Fitting a nanobody to a helix-turn-helix regulator

How does a binder hold a surface where greasy side chains sit right beside charged ones? It has to cover the first kind without stranding the second, and find partners for any backbone groups it takes away from water. That was the problem posed by our target, a helix-turn-helix transcriptional regulator from Desulfovibrio, or possibly one domain of it. The binder was a nanobody of 122 residues.

The target sequence: MQEKDSLNWAMASVIYEARKAAGLTQVELADFSGLSKPYVSGLERGNINASVFALVRVAEVLKVSPAELMARVEREIAKGPAKPQKETGRPKG

The starting nanobody: EVQLQASGGGLVQAGGSLRLSCAASGSSTSIVSMAWYRQSPGKERELVAKSYGKYTYLADSVKGRFTISNDAAKNTVDLQMNSLKPEDTAVYYCNAQARSSDSPSGDTYDVWGQGTQVTVSS

This is the structural model for those sequences.
């Protein structure tokens, strides 16, 4: 996994887990944050370099400060390689 | 541990209004969101409205006619249904997503109330 893909994958994982913990679907997160559904889906697939404004809005909806969100991203990166996606072990990015 | 009590259903003529109310009771939990779903015969249960903190969601089919409001201090959520149509006829279910106080960073779990019938006659 390349360094760029590692960051986007970590962001995707953190946002996915925070959204599940908040009990929201991607449609609901998009609606509440003022982002499009494709944008939210892309974030969770690691396909989008999130803007700062998008991160702040997502964090507000998920009731996590932007600082805490990034701390989770850093911890996710520190875990090393992403979990295999059904034995591929490689997210896109 | 969390129990939901819904009220306010019934029979109403098309164009009329009903207000559903749902109260969550039970100790040692925090309510993350409360929602109303409905199910018509032969169809799958669908989300009608959700209250999540200061945010509300309404399904496209009810926008402009229904509103959802909450009272976080009482853990209640109300669905105001105006301009009712026969197509709104369904069993309405209250849902809450809760998190145990024993595991405040843990995942939420769903709690469902008993359904209440809403029948809109033409």
């Amino acid at each position: 996994m390349q360094e760029k893909d590692s960051l986007n994958w970590a962001m995707a994982s953190v946002i996915y887990e925070a959204r599940k913990a908040a009990g929201l679907t991607q449609v609901e997160l998009a609606d509440f944050s003022g982002l499009s559904k494709p944008y939210v889906s892309g974030l969770e697939r690691g396909n989008i370099n999130a803007s700062v404004f998008a991160l702040v809005r997502v964090a507000e909806v998920l009731k996590v400060s932007p600082a805490e969100l990034m701390a989770r991203v850093e911890r996710e990166i520190a875990k090393g390689p992403a979990k295999p996606q059904k034995e591929t072990g490689r997210p896109k990015g | 541990e969390v129990q939901l009590q819904a009220s306010g259903g019934g029979l109403v003529q098309a164009g009329g209004s009903l207000r559903l109310s749902c109260a969550a009771s039970g100790s040692s939990t925090s309510i993350v969101s409360m929602a109303w779903y409905r199910q018509s015969p032969g169809k799958e249960r669908e989300l009608v409205a959700k209250s999540y903190g200061k945010y509300t969601y309404l399904a496209d089919s009810v926008k402009g006619r229904f509103t959802i409001s909450n009272d976080a201090a009482k853990n209640t959520v109300d669905l105001q249904m105006n301009s009712l149509k026969p197509e709104d006829t369904a069993v309405y279910y209250c849902n809450a997503q809760a998190r145990s106080s024993d595991s405040p960073s843990g995942d939420t779990y769903d709690v469902w109330g008993q359904g209440t019938q809403v029948t809109v006659s033409s």

The structures were all models, so every effect on binding should be taken as a prediction, not a measurement. Numbering ran sequentially along each chain, with no antibody scheme.

At the start, the binder's CDR2 loop presented three tyrosines. Y52 lay against the target's L24, F32, V61 and K63, Y55 against its F32 and V61, and Y57 against its D31 and F32. The binder's K50 formed a salt bridge with the target's E28. From CDR3, Q97 rested on the target's G23, and R99 hydrogen-bonded to the backbone of its A21. A script chose the edits, making each trial on the best design so far, which I will call the template.

Trial 1 changed Y to F at position 55. Against the template, it lost heavily on predicted binding. The tyrosine had rested on the target's F32 and V61, and without its hydroxyl the binder could not be placed with confidence. Phenylalanine should suit such nonpolar neighbors, so the contacts did not explain the loss.

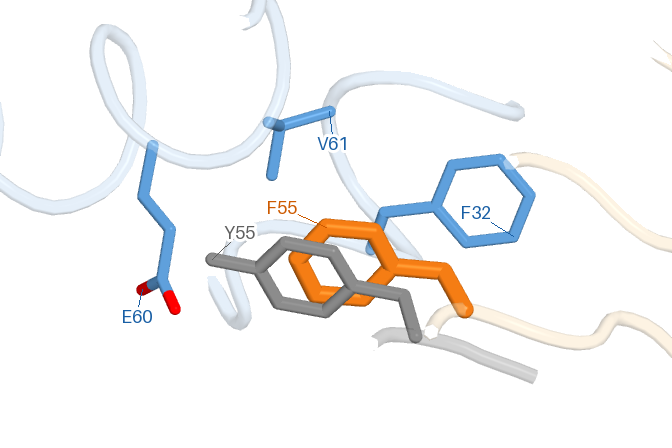
Y to F at position 55 near F32, E60 and V61, with the old side chain gray, the new one orange and target residues blue. Throughout, dashed lines are the polar contacts of just the one model drawn; some don't hold up in repeat predictions, and the text doesn't count them.

Trial 2 changed Y to D at position 57. With aspartate installed, the nanobody was expected to be a far inferior binder. The ring had covered the target's D31 and F32, and the variant had no reliable pose. Presumably a small acid both uncovered F32 and brought negative charge up to D31.

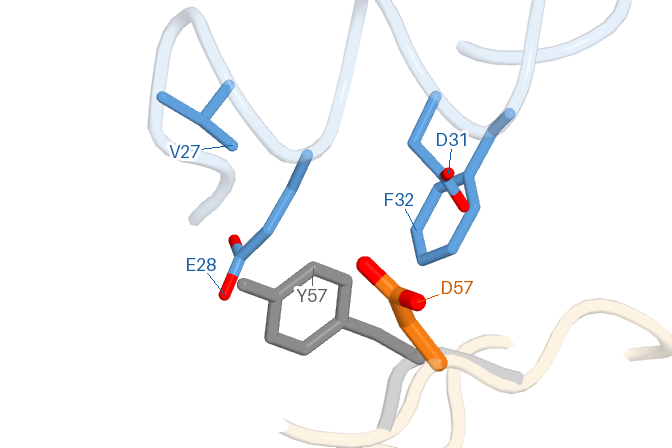
Y to D at position 57, overlaid on the earlier pose, with the target's V27, E28, D31 and F32.

Trial 3 combined Y to N at position 52, Y to F at position 55, Y to M at position 57 and R to Y at position 99. What these produced was much weaker predicted binding. All three CDR2 tyrosines were replaced, along with the arginine that bonded to the target's A21, and no dependable pose emerged. The edit at 55 had been costly alone, so I could not judge the others.

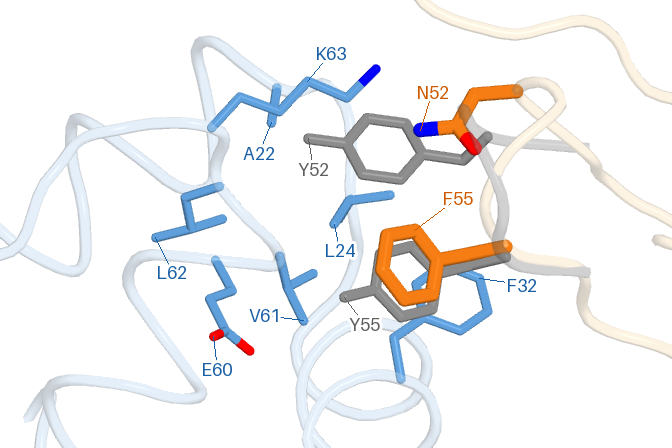
Y to N at position 52 and Y to F at position 55, overlaid on the earlier pose, near the target's L24, F32, V61 and K63.

Trial 4 changed Y to F at position 52. In its presence, modeled binding appeared greatly diminished, and the pose became uncertain. Besides nestling among the target's L24, F32, V61 and K63, the tyrosine had hydrogen-bonded to the backbone of V61. Phenylalanine kept the ring but lacked the hydroxyl, which suggested that this bond mattered.

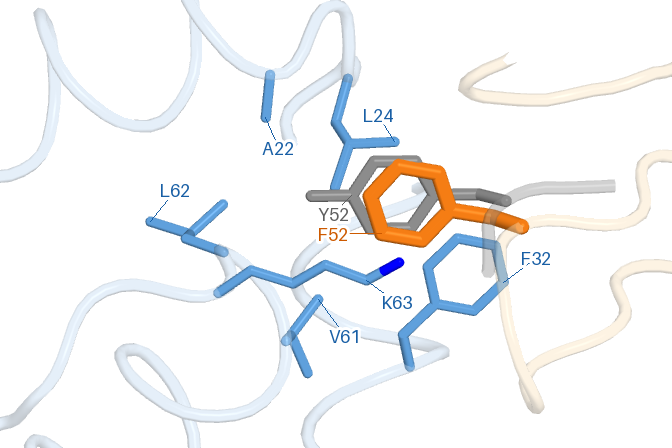
Y to F at position 52 among the target's L24, F32, V61 and K63.

Trial 5 changed Y to G at position 57. This variant's predicted grip was looser than the template's, with no trustworthy pose. Glycine left nothing to cover the target's D31 and F32. The loss was smaller than with aspartate, perhaps because glycine removed the ring without adding an unwelcome charge.

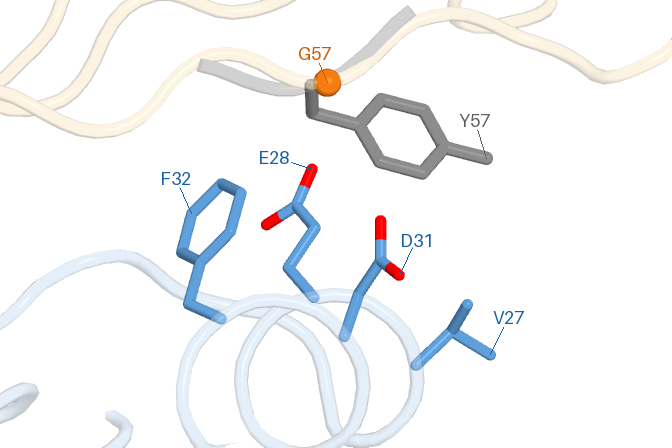
Y to G at position 57 beside the target's V27, E28, D31 and F32.

Trial 6 made K to F at position 50, Y to H at position 52, Y to L at position 57 and T to L at position 108. Against the template, the set likely lost on binding by a wide margin. Phenylalanine could not replace the lysine's salt bridge to the target's E28, two tyrosines were gone, and T108 had only grazed the target's A21 and G23. With no settled pose, the blame could not be divided.

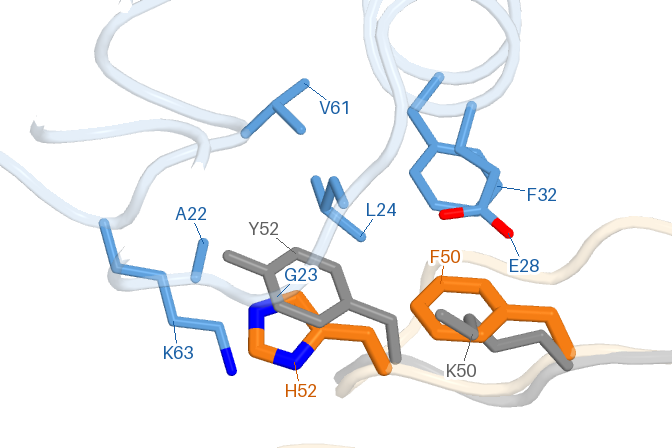
Y to H at position 52 and K to F at position 50, overlaid on the earlier pose, near the target's L24, E28, F32 and V61.

Trial 7 changed Y to W at position 52. With tryptophan installed, the binder was predicted to be far inferior, and its placement was unresolved. Tryptophan can donate a hydrogen bond, but from a different spot on a wider ring. I inferred that reaching the target's V61 backbone while fitting between L24 and F32 took tyrosine's particular geometry.

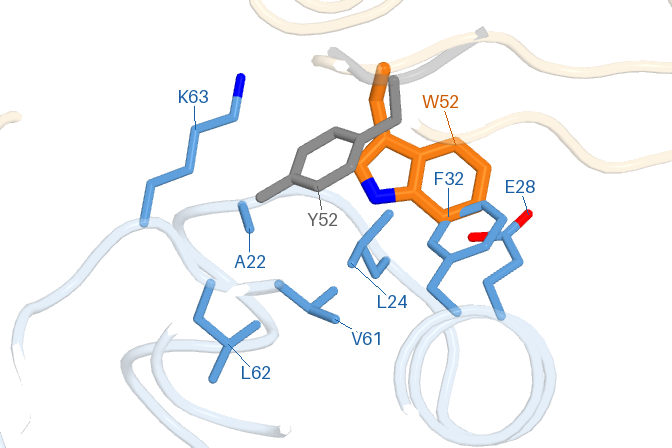
Y to W at position 52, overlaid on the earlier pose, among the target's L24, F32, V61 and K63.

Trial 8 brought Y to T at position 52, T to V at position 56 and Y to G at position 57. The computed result was much weaker binding, without a convincing pose. Threonine was probably too short to stand in for Y52 at the target's V61, and glycine at 57 had already hurt alone. The binder's T56 had only brushed D31 and F32, and its role could not be separated.

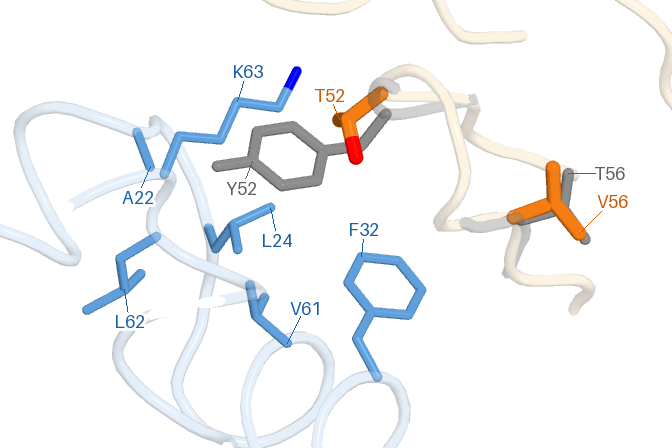
Y to T at position 52 and T to V at position 56, overlaid on the earlier pose, near the target's L24, F32 and V61.

Trial 9 changed G to A at position 106. With the alanine present, predicted binding appeared essentially unaffected. Neither residue kept steady contact with the target, so the added methyl in CDR3 seemingly had nothing to gain or disturb. The starting design remained the template.

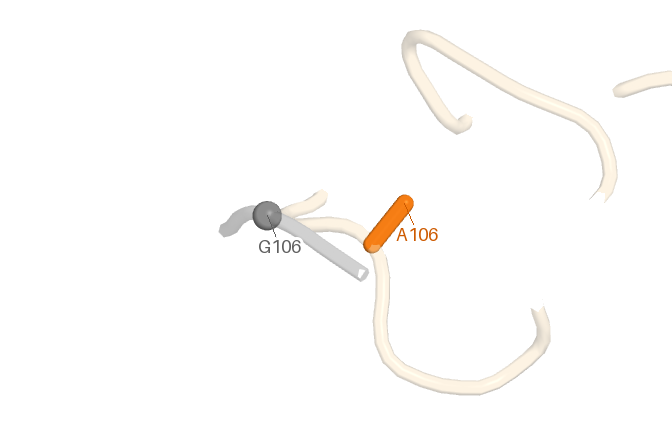
G to A at position 106, with no target residue near enough to draw.

Trial 10 changed T to V at position 108. This variant's modeled grip was tighter than before, and it became the template. Threonine had lightly touched the target's A21 and G23, and valine grazed K20 as well. Trading a hydroxyl for a methyl may have suited the alanine and the lysine's hydrocarbon stem, though such faint contacts offered only a partial explanation.

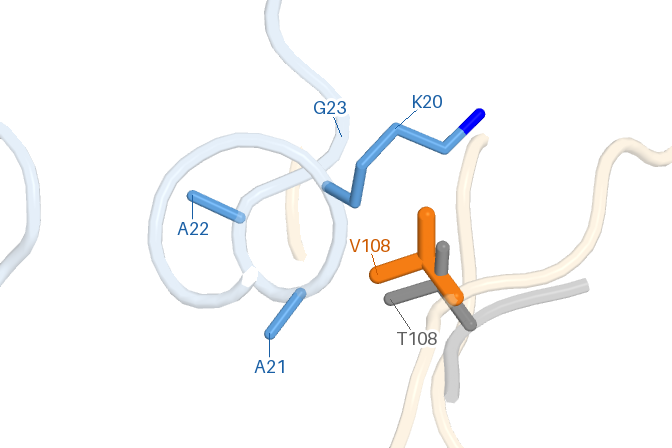
T to V at position 108 beside the target's K20, A21, A22 and G23.

Trial 11 joined Y to W at position 52, Q to L at position 97 and D to N at position 107. Against the new template, it lost badly on predicted binding and gave no clear pose. In that template, Q97 hydrogen-bonded to the target's G23 backbone, which a leucine side chain cannot do. The binder's D107 sat near the like-charged E17, but any relief from neutralizing it was hidden in a variant carrying the already damaging tryptophan.

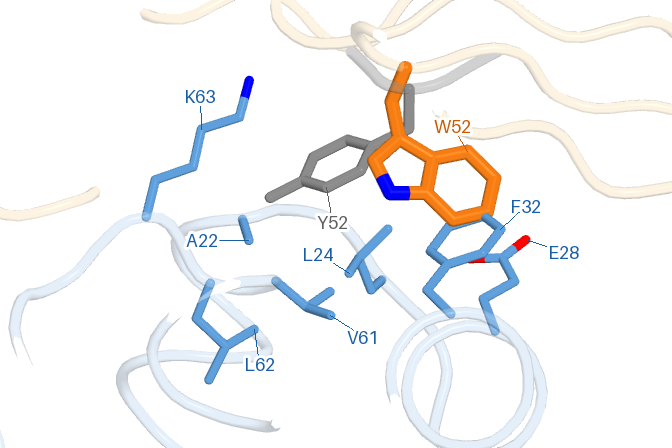
Y to W at position 52, overlaid on the earlier pose, with the target's A22, L24, F32 and V61.

Trial 12 made Y to H at position 52, Y to H at position 55 and Y to D at position 57. With these installed, the nanobody was expected to be a far poorer binder, and it could not be positioned reliably. All three rings around the target's F32 had given way to smaller, more polar groups, plausibly a poor cover for that patch. The aspartate alone might have sufficed for the loss.

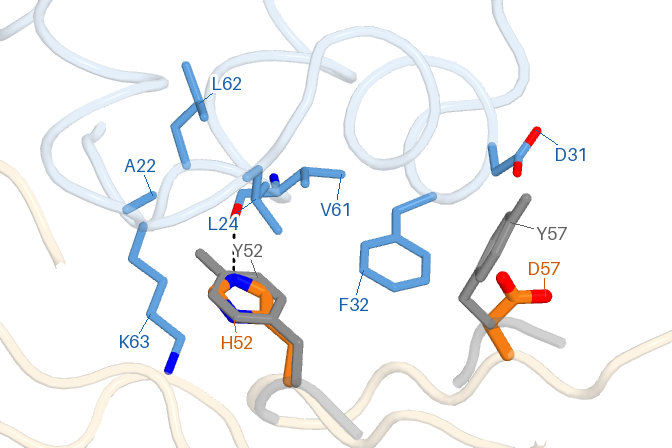
Y to H at position 52 and Y to D at position 57 near the target's L24, D31, F32 and V61.

Trial 13 combined Y to F at position 57, A to V at position 98 and V to T at position 108. Together they produced weaker predicted binding. Yet the pose survived, with F57 keeping the target's D31 and F32 and adding V27. Position 98 made no lasting contact either way, while threonine at 108 gave up the touch on K20. Undoing the earlier gain at 108 was a plausible cause, though it was not isolated here.

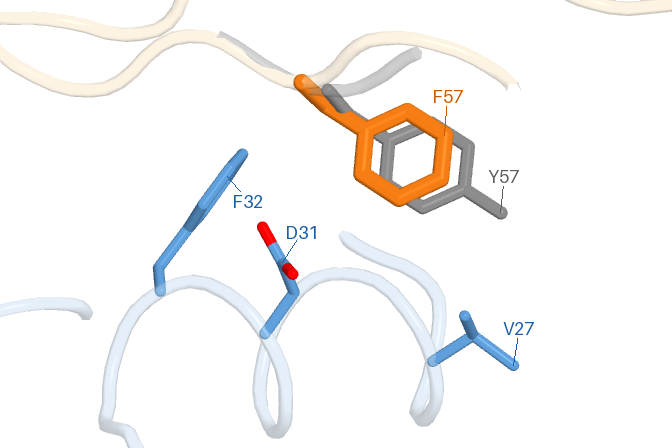
Y to F at position 57 with the target's V27, D31 and F32.

Trial 14 made Y to F at position 52, G to N at position 53 and K to R at position 54. In their presence, computed binding appeared sharply diminished, and no firm pose remained. The binder's G53 had skimmed the target's K63, and its K54 had paired with E60. Arginine preserved that charge, but the Y52 hydroxyl was missing again, which could have accounted for the result by itself.

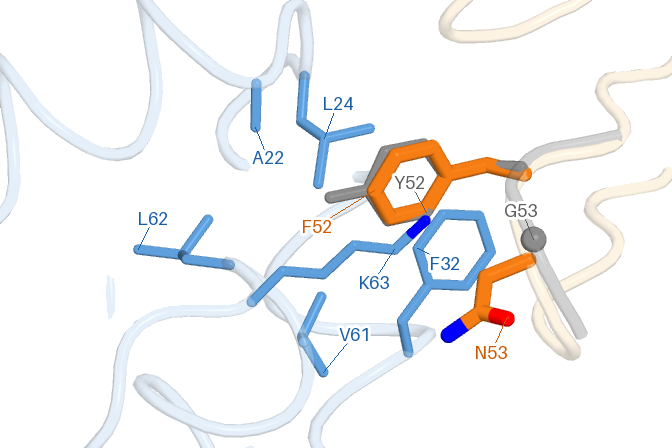
Y to F at position 52 and G to N at position 53, overlaid on the earlier pose, near the target's L24, F32, V61 and K63.

Trial 15 brought K to E at position 54, T to S at position 56, Y to F at position 57 and D to G at position 107. The variant's predicted grip was tighter, and all four edits passed into the template. Position 54 swapped salt-bridge partners, from the target's E60 to its K63. S56 brushed D31 and F32 as threonine had, while F57 spread across V27, E28, D31 and F32. Glycine at 107 removed the acid near E17 and just touched A21. Broader packing and less repulsion may both have helped, but no single edit could claim the gain.

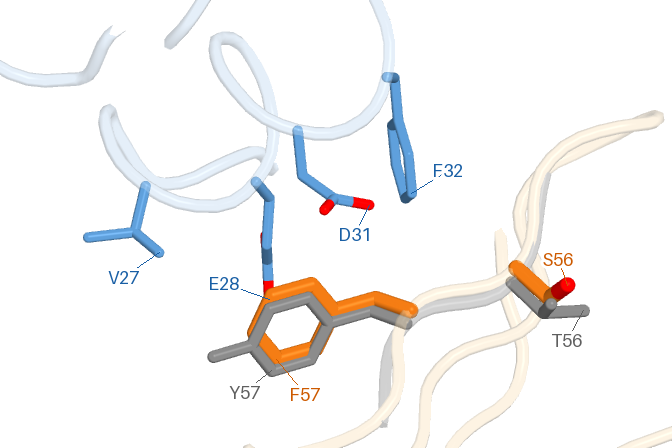
Y to F at position 57 and T to S at position 56 beside the target's V27, E28, D31 and F32.

Trial 16 made L to Y at position 58, S to R at position 100 and G to R at position 107. Against the template, this set won on predicted binding and was kept. Where glycine had grazed the target's A21, R107 formed a salt bridge with E17 and lay along K20. Elsewhere, the binder's V32 came to rest on the target's A22. Positions 58 and 100 had no steady contact before or after, so R107 was the likeliest contributor, though it was never tested alone.

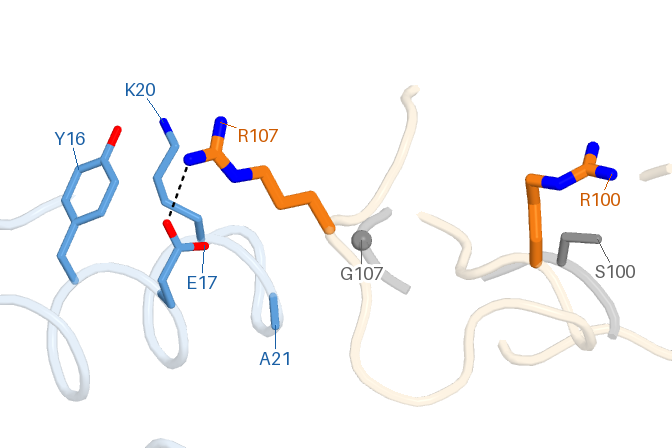
G to R at position 107 and S to R at position 100, with the target's Y16, E17, K20 and A21.

That design was the best overall, with a confidently modeled interface and far better predicted binding than the start. It carried the new residues E54, S56, F57, Y58, R100, R107 and V108.

The final sequence: EVQLQASGGGLVQAGGSLRLSCAASGSSTSIVSMAWYRQSPGKERELVAKSYGEYSFYADSVKGRFTISNDAAKNTVDLQMNSLKPEDTAVYYCNAQARRSDSPSGRVYDVWGQGTQVTVSS

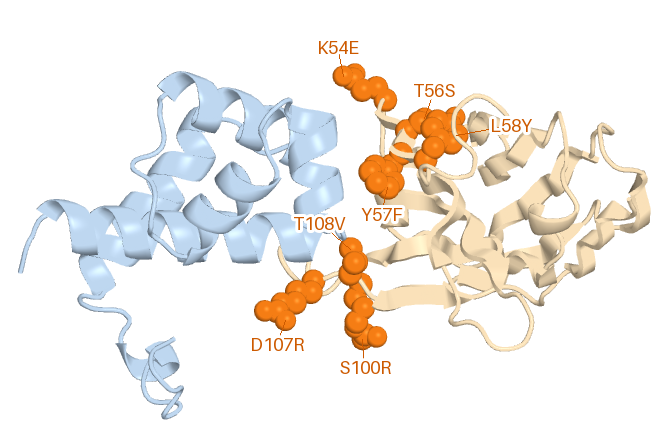
The final complex, with the target pale blue, the binder pale orange and side chains that differ from the start as orange spheres.

So what did this target want? Above all, the predictions favored aromatic cover from CDR2 around its F32 and V61. That meant tyrosine at binder position 52, bonded to the V61 backbone, tyrosine at 55, and a ring at 57, where phenylalanine served in the best design. They favored positive side chains facing the target's acids, K50 at E28 and R107 at E17. The best design also kept Q97 against the target's G23 and R99 bonded to the A21 backbone, though neither was tested alone, and valine was preferred to threonine at 108.

The predictions argued against removing the hydroxyl at 52 or 55, enlarging the ring at 52, or putting aspartate or glycine at 57. More tentatively, they disfavored an acid at 107, close to the target's E17.